# Nanobody mutants against small ribosomal subunit protein eS24

The target was small ribosomal subunit protein eS24 from Sulfolobaceae: MESQAKVKISDKAEGIIERDMQNSVIGRREISLKVYHMGSGTPSRKDIIKAIIQALGSQENLVVVRKISTSYGAGISNVKLHIYKSREILEKVEPKYLLDRDAGTKQKKGGSKGGQGAKG

The starting nanobody, numbered sequentially along its chain, was: QLQLVESGGGLVQPGGSLRLSCEASGFTSIPRNRYWYRQAPGKQRELVAFIAGDVLPGYADSVKGRFTISRDNAKNTVYLQMNSLRPEDTAIYYCVTEYDYNGNLEEYWGKGTPVTVSS

Computed backbone of the complex, before any changes:
Amino acid sequence: MESQAKVKISDKAEGIIERDMQNSVIGRREISLKVYHMGSGTPSRKDIIKAIIQALGSQENLVVVRKISTSYGAGISNVKLHIYKSREILEKVEPKYLLDRDAGTKQKKGGSKGGQGAKG
Amino acid sequence: QLQLVESGGGLVQPGGSLRLSCEASGFTSIPRNRYWYRQAPGKQRELVAFIAGDVLPGYADSVKGRFTISRDNAKNTVYLQMNSLRPEDTAIYYCVTEYDYNGNLEEYWGKGTPVTVSS
Repeated sequence: MESQAKVKISDKAEGIIERDMQNSVIGRREISLKVYHMGSGTPSRKDIIKAIIQALGSQENLVVVRKISTSYGAGISNVKLHIYKSREILEKVEPKYLLDRDAGTKQKKGGSKGGQGAKG
Repeated sequence: QLQLVESGGGLVQPGGSLRLSCEASGFTSIPRNRYWYRQAPGKQRELVAFIAGDVLPGYADSVKGRFTISRDNAKNTVYLQMNSLRPEDTAIYYCVTEYDYNGNLEEYWGKGTPVTVSS
């Protein structure tokens, strides 16, 4: 079937949805995405999630990037991701470390941490 | 080597029962999520049952009430008890799990076990 949609990932990366399947038993949409990023590094999970939300409609807290597999020297990455109907199901099915990496808690490693934001 | 090996398939009459088994070997920990998919000739693969984390087992509407998924963590094995089988249950049944190997969450698929329901 030739229903492949193009998705702009970033200024330097474009994706094509190669597979789009609804899993009604679990309540999630399962997507395989091929990303072309010639001359740039592997796209970030955040960029991929934002692009998918723009293209397909959903919310950041309902998307999980399962895997990014990049070909050596080819500038092509294969991405598998899930979009859930509810956060509750997502949290029960997906491993916690994926939830932590996709949520704001990935900031605890402290990249731009000014030492102030955490106060509360 | 990580492997999933299904067994228990075969030929059965309508109304009969089969119990599928899937042993997981080579995994250093018990896989969190276990799934049974099936694929009939000319059709797409479909999930028929799963058991995941703290979630109660779930079933496709077409098998609900007839199939029961269960697991035995001591044997790293998942089962699919299939009762009241119908000809439309004829398919190759696949055991599937997700496993984090060296920071990469991968799907692992068994080779499948064929189930034929016919007179």

Nothing was measured at the bench, and every structure and effect on binding was a model's prediction.

## 1. N33S/E98A

From what the model said, N33S/E98A likely diminished binding sharply. In the starting binder, N33 in CDR1 hydrogen-bonded to the backbone of target V93, and E98 in CDR3 formed a salt bridge with target R66. The mutant could not be placed reliably. Alanine cannot pair with a charge and serine may have been too short, but their effects were not separable. The starting design remained the reference.

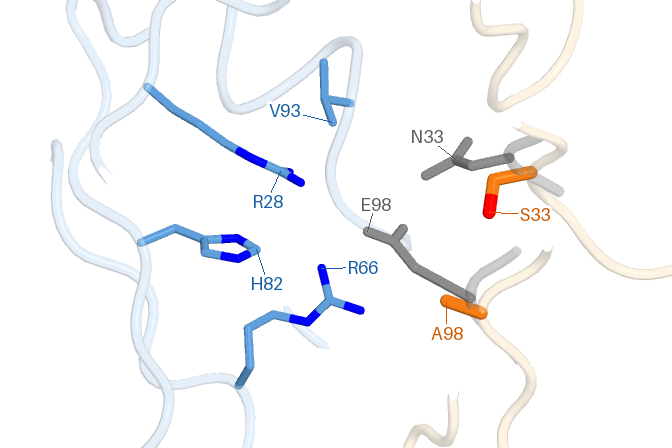
N33S/E98A is shown near target R66 and V93, with old side chains gray, new ones orange and target residues blue. In every panel, a dashed line is a polar contact in that particular model; some don't hold up in repeat predictions, and the text doesn't count them.

## 2. D100A/L105I

With D100A/L105I in place, predicted binding rose. In CDR3, A100 gave up aspartate's hydrogen bond to target Y97 but still rested against it. Leucine at 105 had touched target R66 and P95, whereas isoleucine lay against R66, Y97 and L98 and made a backbone-to-backbone hydrogen bond with R66. Binder N104 also gained contact with target K67 and a hydrogen bond to the I68 backbone, suggesting a better-seated loop. This mutant became the reference.

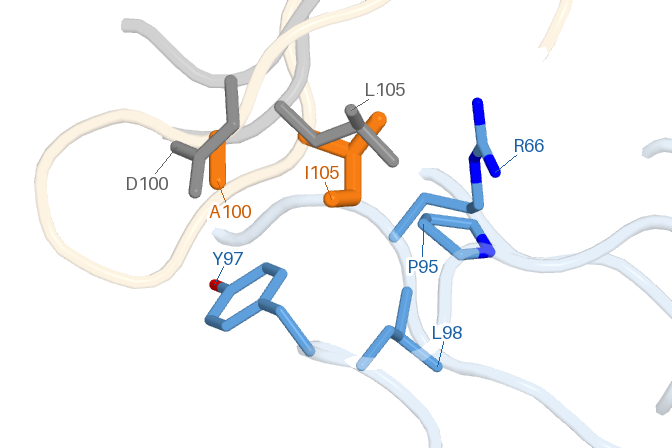
D100A/L105I is shown with target R66, P95, Y97 and L98.

## 3. I105K/E106D

I105K/E106D was expected to weaken binding severely. In the reference's CDR3, I105 lay against target R66, Y97 and L98, and E106 formed a salt bridge with target K67. No trustworthy pose emerged for the mutant. Lysine may have been repelled by R66, while the shorter aspartate may have fitted K67 less well.

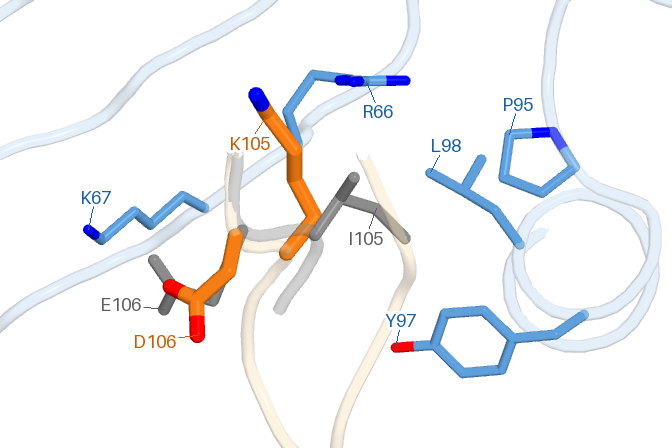
I105K/E106D is overlaid on the reference pose beside target R66, K67, Y97 and L98.

## 4. F50Y/E106R

F50Y/E106R appeared highly detrimental to modelled binding. F50 in CDR2 had covered the hydrophobic target residues V25 and I26, and binder E106 had paired with target K67. The mutant's placement was uncertain. Reversing the charge opposite a lysine was a plausible cause, as was bringing a hydroxyl to a nonpolar patch.

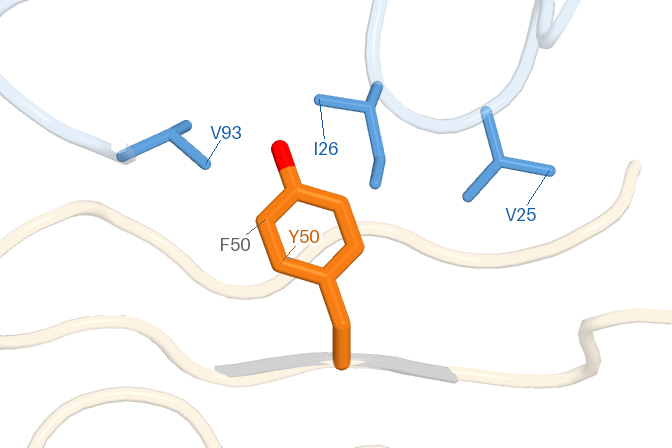
F50Y is overlaid on the reference pose near target V25, I26 and V93.

## 5. A52Y/Y59H

Once A52Y/Y59H was made, the binder was predicted to grip far more loosely than the reference. In CDR2, A52 had only grazed target K92 and V93, and tyrosine now pressed against V93. Binder position 59 skimmed target V25 both before and after. The pose moved, and binder R32 and N33 lost their hydrogen bonds to the backbones of target K92 and V93. The added bulk may have pushed CDR1 away.

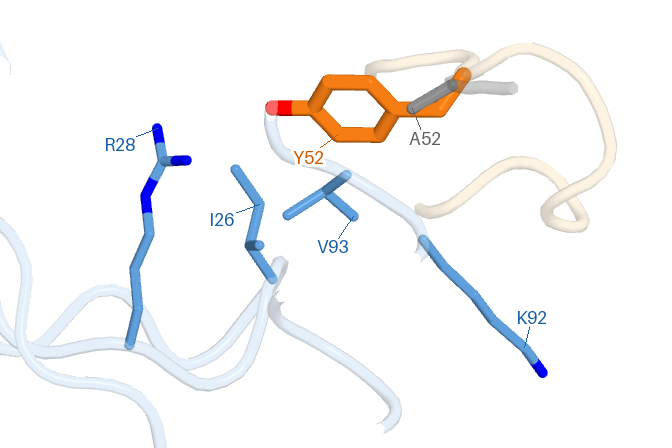
A52Y is shown with target I26, R28, K92 and V93.

## 6. A100D/I105E

According to the model, A100D/I105E likely had no real effect on binding. In CDR3, E105 kept the backbone bond to target R66, added a salt bridge to it and a hydrogen bond to target Y97, and traded contact with L98 for P95. Binder D100 touched Y97 as alanine had, and the pose shifted. The new polar contacts brought no net gain, perhaps because aspartate offset them. The reference was unchanged.

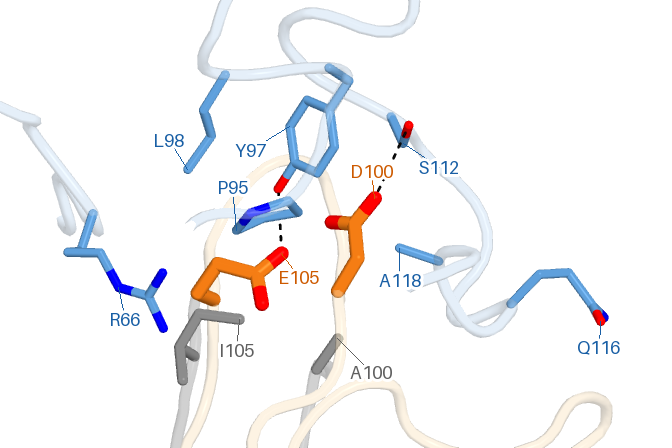
A100D/I105E is shown with target residues including R66, P95, Y97 and L98.

## 7. N104D/I105P

With N104D/I105P in CDR3, computed binding fell. Binder position 104 exchanged its contacts with target K67, I68 and Y97 for a salt bridge with target R101, to which binder G103 lost its backbone hydrogen bond. P105 still touched target R66 and L98, but its contact with Y97 and backbone bond to R66 were gone. Proline has no backbone NH and restricts loop shape, which may have contributed.

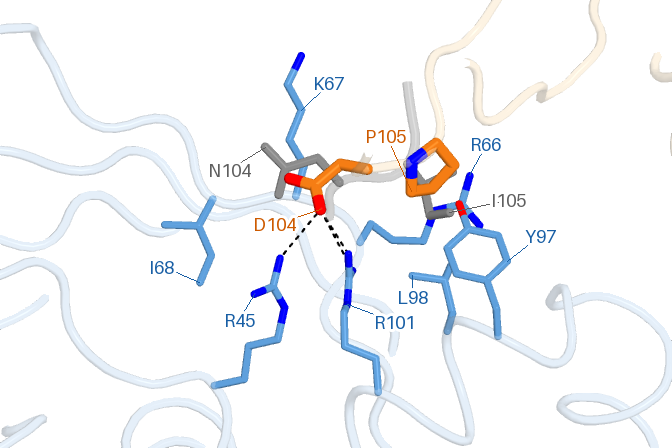
N104D/I105P is shown with target R66, K67, I68, Y97, L98 and R101.

## 8. R32K/F50I

R32K/F50I was expected to weaken binding. R32 in CDR1 had hydrogen-bonded to the backbone of target K92 and leaned on P95, whereas lysine found no lasting partner. In CDR2, I50 kept target I26 but lost V25. Both swaps preserved the general chemistry, so the reach and flat shape of the original side chains may have mattered.

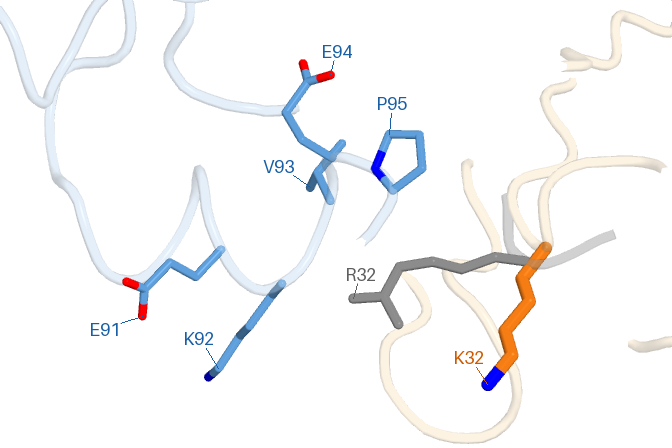
R32K is shown beside the target stretch from E91 to P95.

## 9. G53I/N104V

In the model, G53I/N104V appeared strongly detrimental to binding. G53 in CDR2 had only brushed target K92, while N104 in CDR3 had engaged target K67, I68 and Y97. The mutant had no dependable pose. Valine could not supply asparagine's side-chain hydrogen bond to the I68 backbone, though replacing a flexible glycine might also have distorted CDR2.

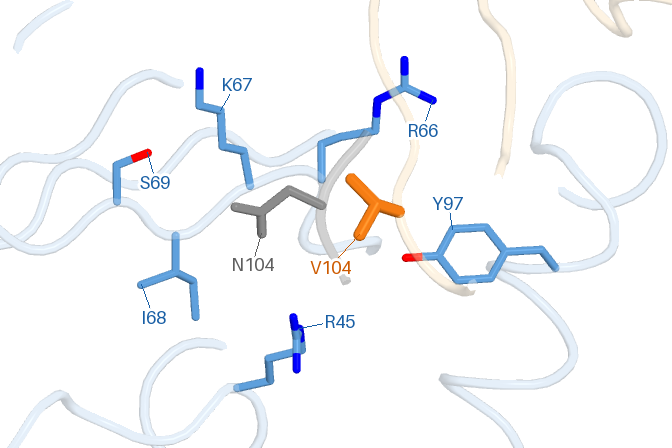
N104V is overlaid on the reference pose near target K67, I68 and Y97.

## 10. I105F/E106D

Once I105F/E106D was made, the predicted grip was looser than the reference's. In CDR3, F105 retained the backbone bond to target R66 and contact with L98, but touched P95 in place of Y97. Binder D106 kept the salt bridge to target K67 but no longer lay against it, consistent with a shorter side chain. Either loss could have explained the decline.

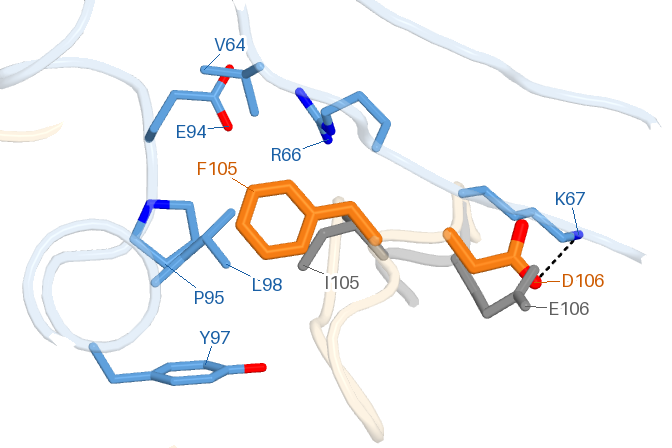
I105F/E106D is shown with target R66, K67, P95, Y97 and L98.

## 11. A52T/I105Y

By the model's account, A52T/I105Y likely diminished binding. T52 in CDR2 stayed at the fringe, brushing target K92 but no longer V93. Binder Y105 behaved like phenylalanine, keeping target R66 and L98 while exchanging Y97 for P95. The repeat suggested that an aromatic ring fitted poorly here, although neither ring was tried alone.

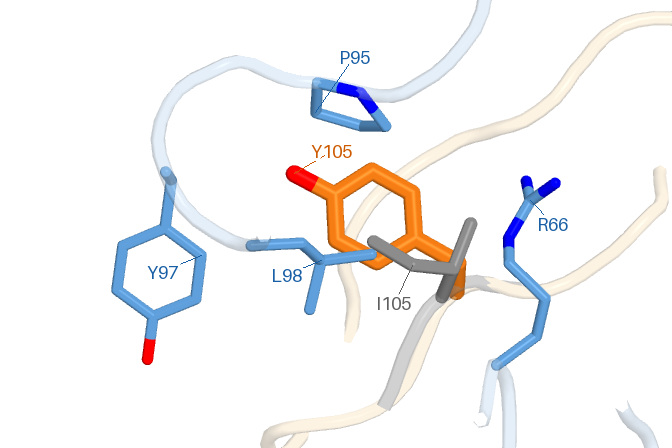
I105Y is shown with target R66, P95, Y97 and L98.

## 12. G103F/N104L

With G103F/N104L in place, modelled binding dropped. In CDR3, the G103 backbone had hydrogen-bonded to target R45, Y97 and R101; phenylalanine kept only the Y97 bond and rested against that residue. Binder L104 lost target K67 and I68 and scarcely reached Y97, and binder I105 lost its backbone bond to target R66. New contacts from binder R32 to the target E94 backbone and from I105 to target P95 apparently did not compensate.

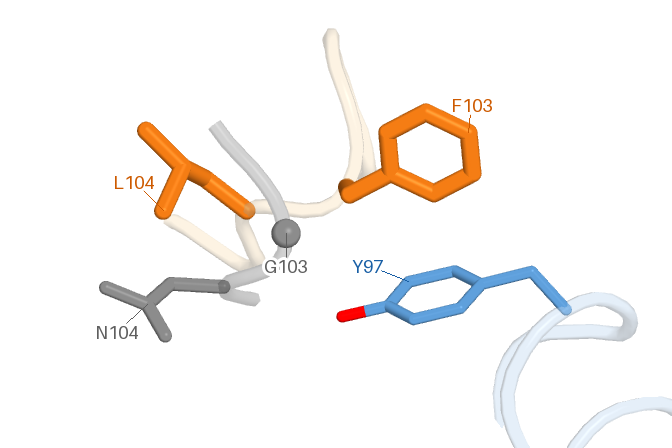
G103F/N104L is shown beside target Y97, with the old binder laid onto the new pose.

## 13. N33F/I105V

N33F/I105V was expected to weaken binding greatly, and the model could not settle on a pose. Phenylalanine in CDR1 had no polar group to replace N33's hydrogen bond to the target V93 backbone. Valine in CDR3 offered less surface than isoleucine to target R66, Y97 and L98. N33F was the more drastic change chemically, but its share was not isolated.

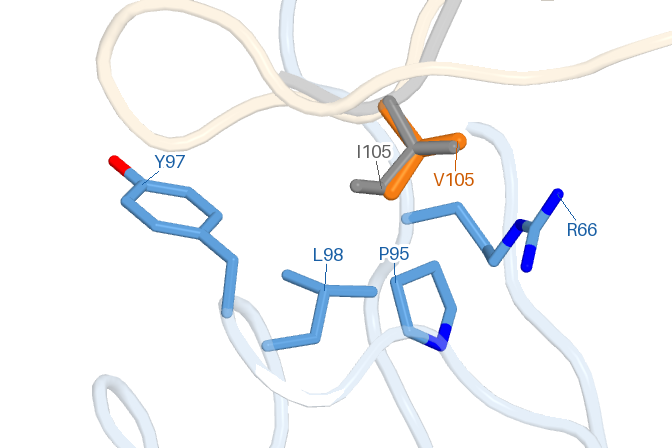
I105V is shown with target R66, P95, Y97 and L98.

## 14. G53S/I105E

G53S/I105E appeared beneficial to predicted binding. In CDR3, E105 kept the backbone bond to target R66 and lay against R66, P95 and Y97, giving up L98. It added a salt bridge to R66 and a hydrogen bond to Y97, so glutamate seemed to offer both a stem for packing and a complementary charged tip.

In CDR2, S53 lost glycine's faint touch on target K92 and made no stable contact, leaving any contribution unexplained. Because I105E had only broken even alongside A100D, the gain may have depended on keeping A100, adding S53, or both. This mutant became the reference.

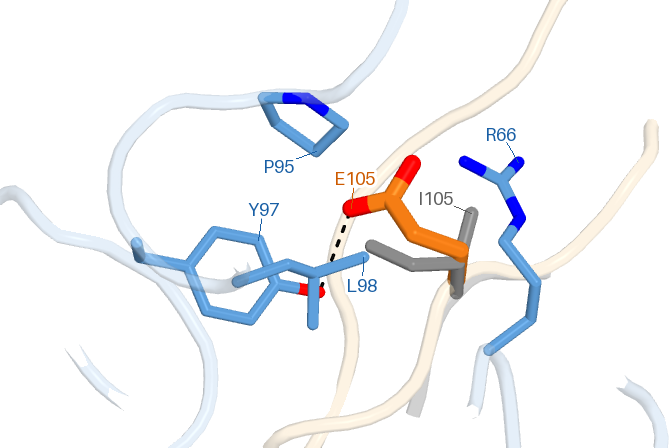
I105E is shown with target R66, P95, Y97 and L98.

## 15. E98N/G103S

From what the model said, E98N/G103S likely diminished binding steeply. In CDR3, neutral N98 lost the salt bridge to target R66, and S103 touched target Y97 instead of bonding to R101 through its backbone. The binder shifted: F50 reached target V93, but N104 left target K67 and I68, and E105 lost its backbone bond to R66. The missing charge or the missing glycine may have unseated the loop.

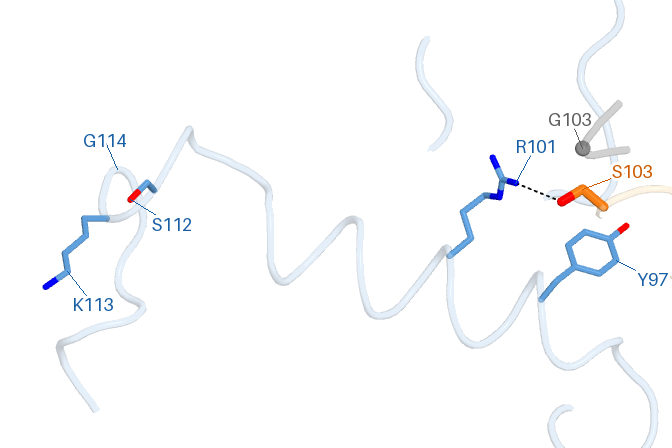
G103S is shown with target residues including Y97 and R101.

## 16. N102D/E105Y

With N102D/E105Y in CDR3, predicted binding fell sharply. Binder position 102 had no persistent contact in either form. Y105 touched target P95 and Y97 but lost the Y97 hydrogen bond and every interaction with R66. As the pose moved, binder N104 lost target K67 and I68, and binder E106 stopped lying against K67. These losses pointed toward the swap at 105, without clearing N102D.

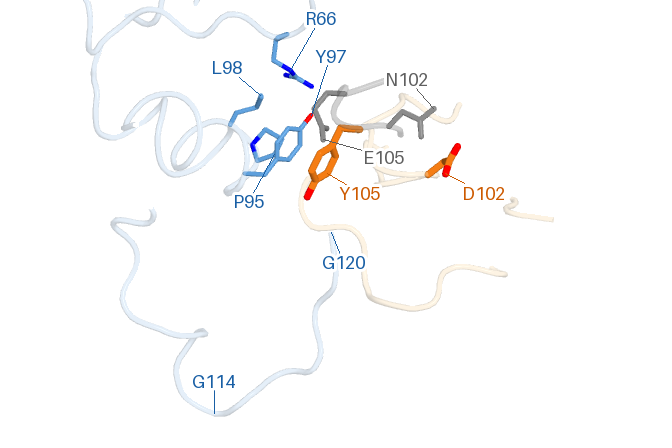
N102D/E105Y is shown with target residues including R66, P95, Y97 and L98.

## 17. V55I/N104D

V55I/N104D was expected to weaken binding. In CDR2, I55 lost valine's contact with target K92. In CDR3, D104 kept target K67 and Y97 and gained a salt bridge with target R45, while binder E105 picked up target L98. However, the hydrogen bond to the target I68 backbone disappeared, probably because aspartate lacks asparagine's amide donor. As in mutant 7, a new salt bridge did not ensure a better prediction.

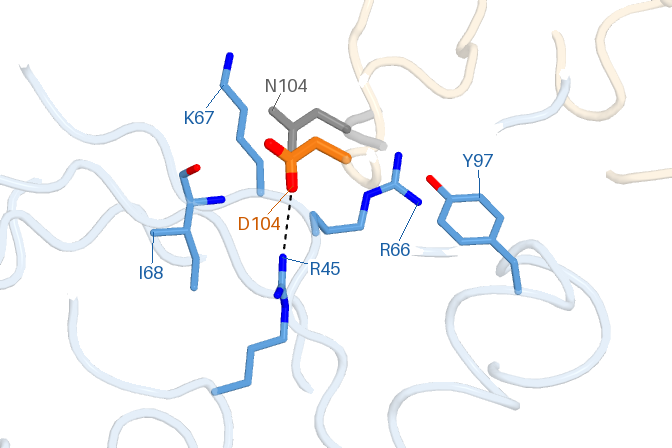
N104D is shown with target R45, R66, K67, I68 and Y97.

## 18. E98Q/E105D

Once E98Q/E105D was made, the computed grip was far looser than the reference's. In CDR3, Q98 merely grazed target R66, where glutamate had formed a salt bridge. Binder D105 kept its own bridge to R66 but lost its packing and hydrogen bonds. In the shifted pose, binder F50 gained target V93, while binder G103 lost target R101 and binder N104 lost target K67 and I68. Charge at 98 and length at 105 may both have mattered.

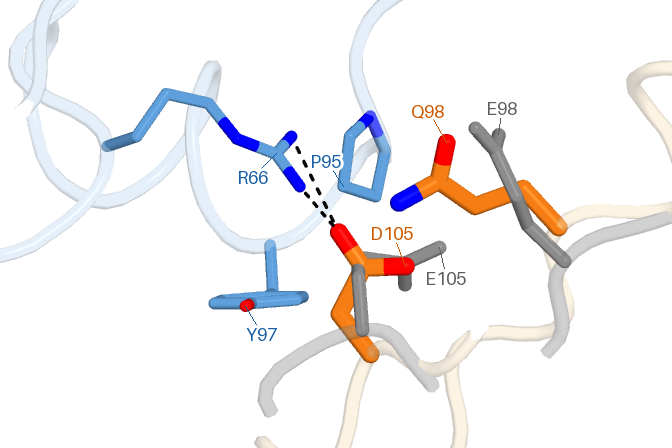
E98Q/E105D is shown with target R66, P95 and Y97, with the old binder laid onto the new pose.

## The final design and the target's preferences

The best design was mutant 14, carrying G53S/D100A/L105E relative to the start. Its predicted binding was far better than the starting nanobody's, and its interface was modelled with moderate confidence.

Its sequence was: QLQLVESGGGLVQPGGSLRLSCEASGFTSIPRNRYWYRQAPGKQRELVAFIASDVLPGYADSVKGRFTISRDNAKNTVYLQMNSLRPEDTAIYYCVTEYAYNGNEEEYWGKGTPVTVSS

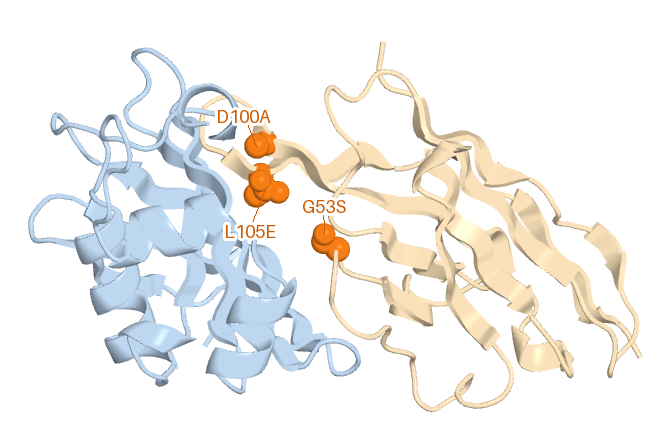
The final complex is shown with the target pale blue, the binder pale orange and the side chains that differ from the start as orange spheres.

The predictions favored a CDR3 that met the target's basic strand with long acidic side chains: E98 and E105 against target R66, and E106 against target K67. They also favored backbone pairing between binder 105 and R66, asparagine at 104 for the target I68 backbone, glycine at 103 near target R101, and a small, neutral A100 against target Y97. Outside CDR3, the binder's hydrogen-bond donors R32 and N33 held the target backbone from K92 to E94, while its hydrophobic L47 and F50 covered target V25 and I26.

Since swaps came in pairs, preferences at single positions remained inferences. The predictions disfavored binders that neutralized E98, shortened or reversed the acid at 106, replaced R32, N33, F50, G103 or N104, or added bulk at 52. They also went against those with lysine, proline, an aromatic ring or the shorter valine or aspartate at 105. New contacts were favored only where the existing hydrogen bonds to the target's backbone survived.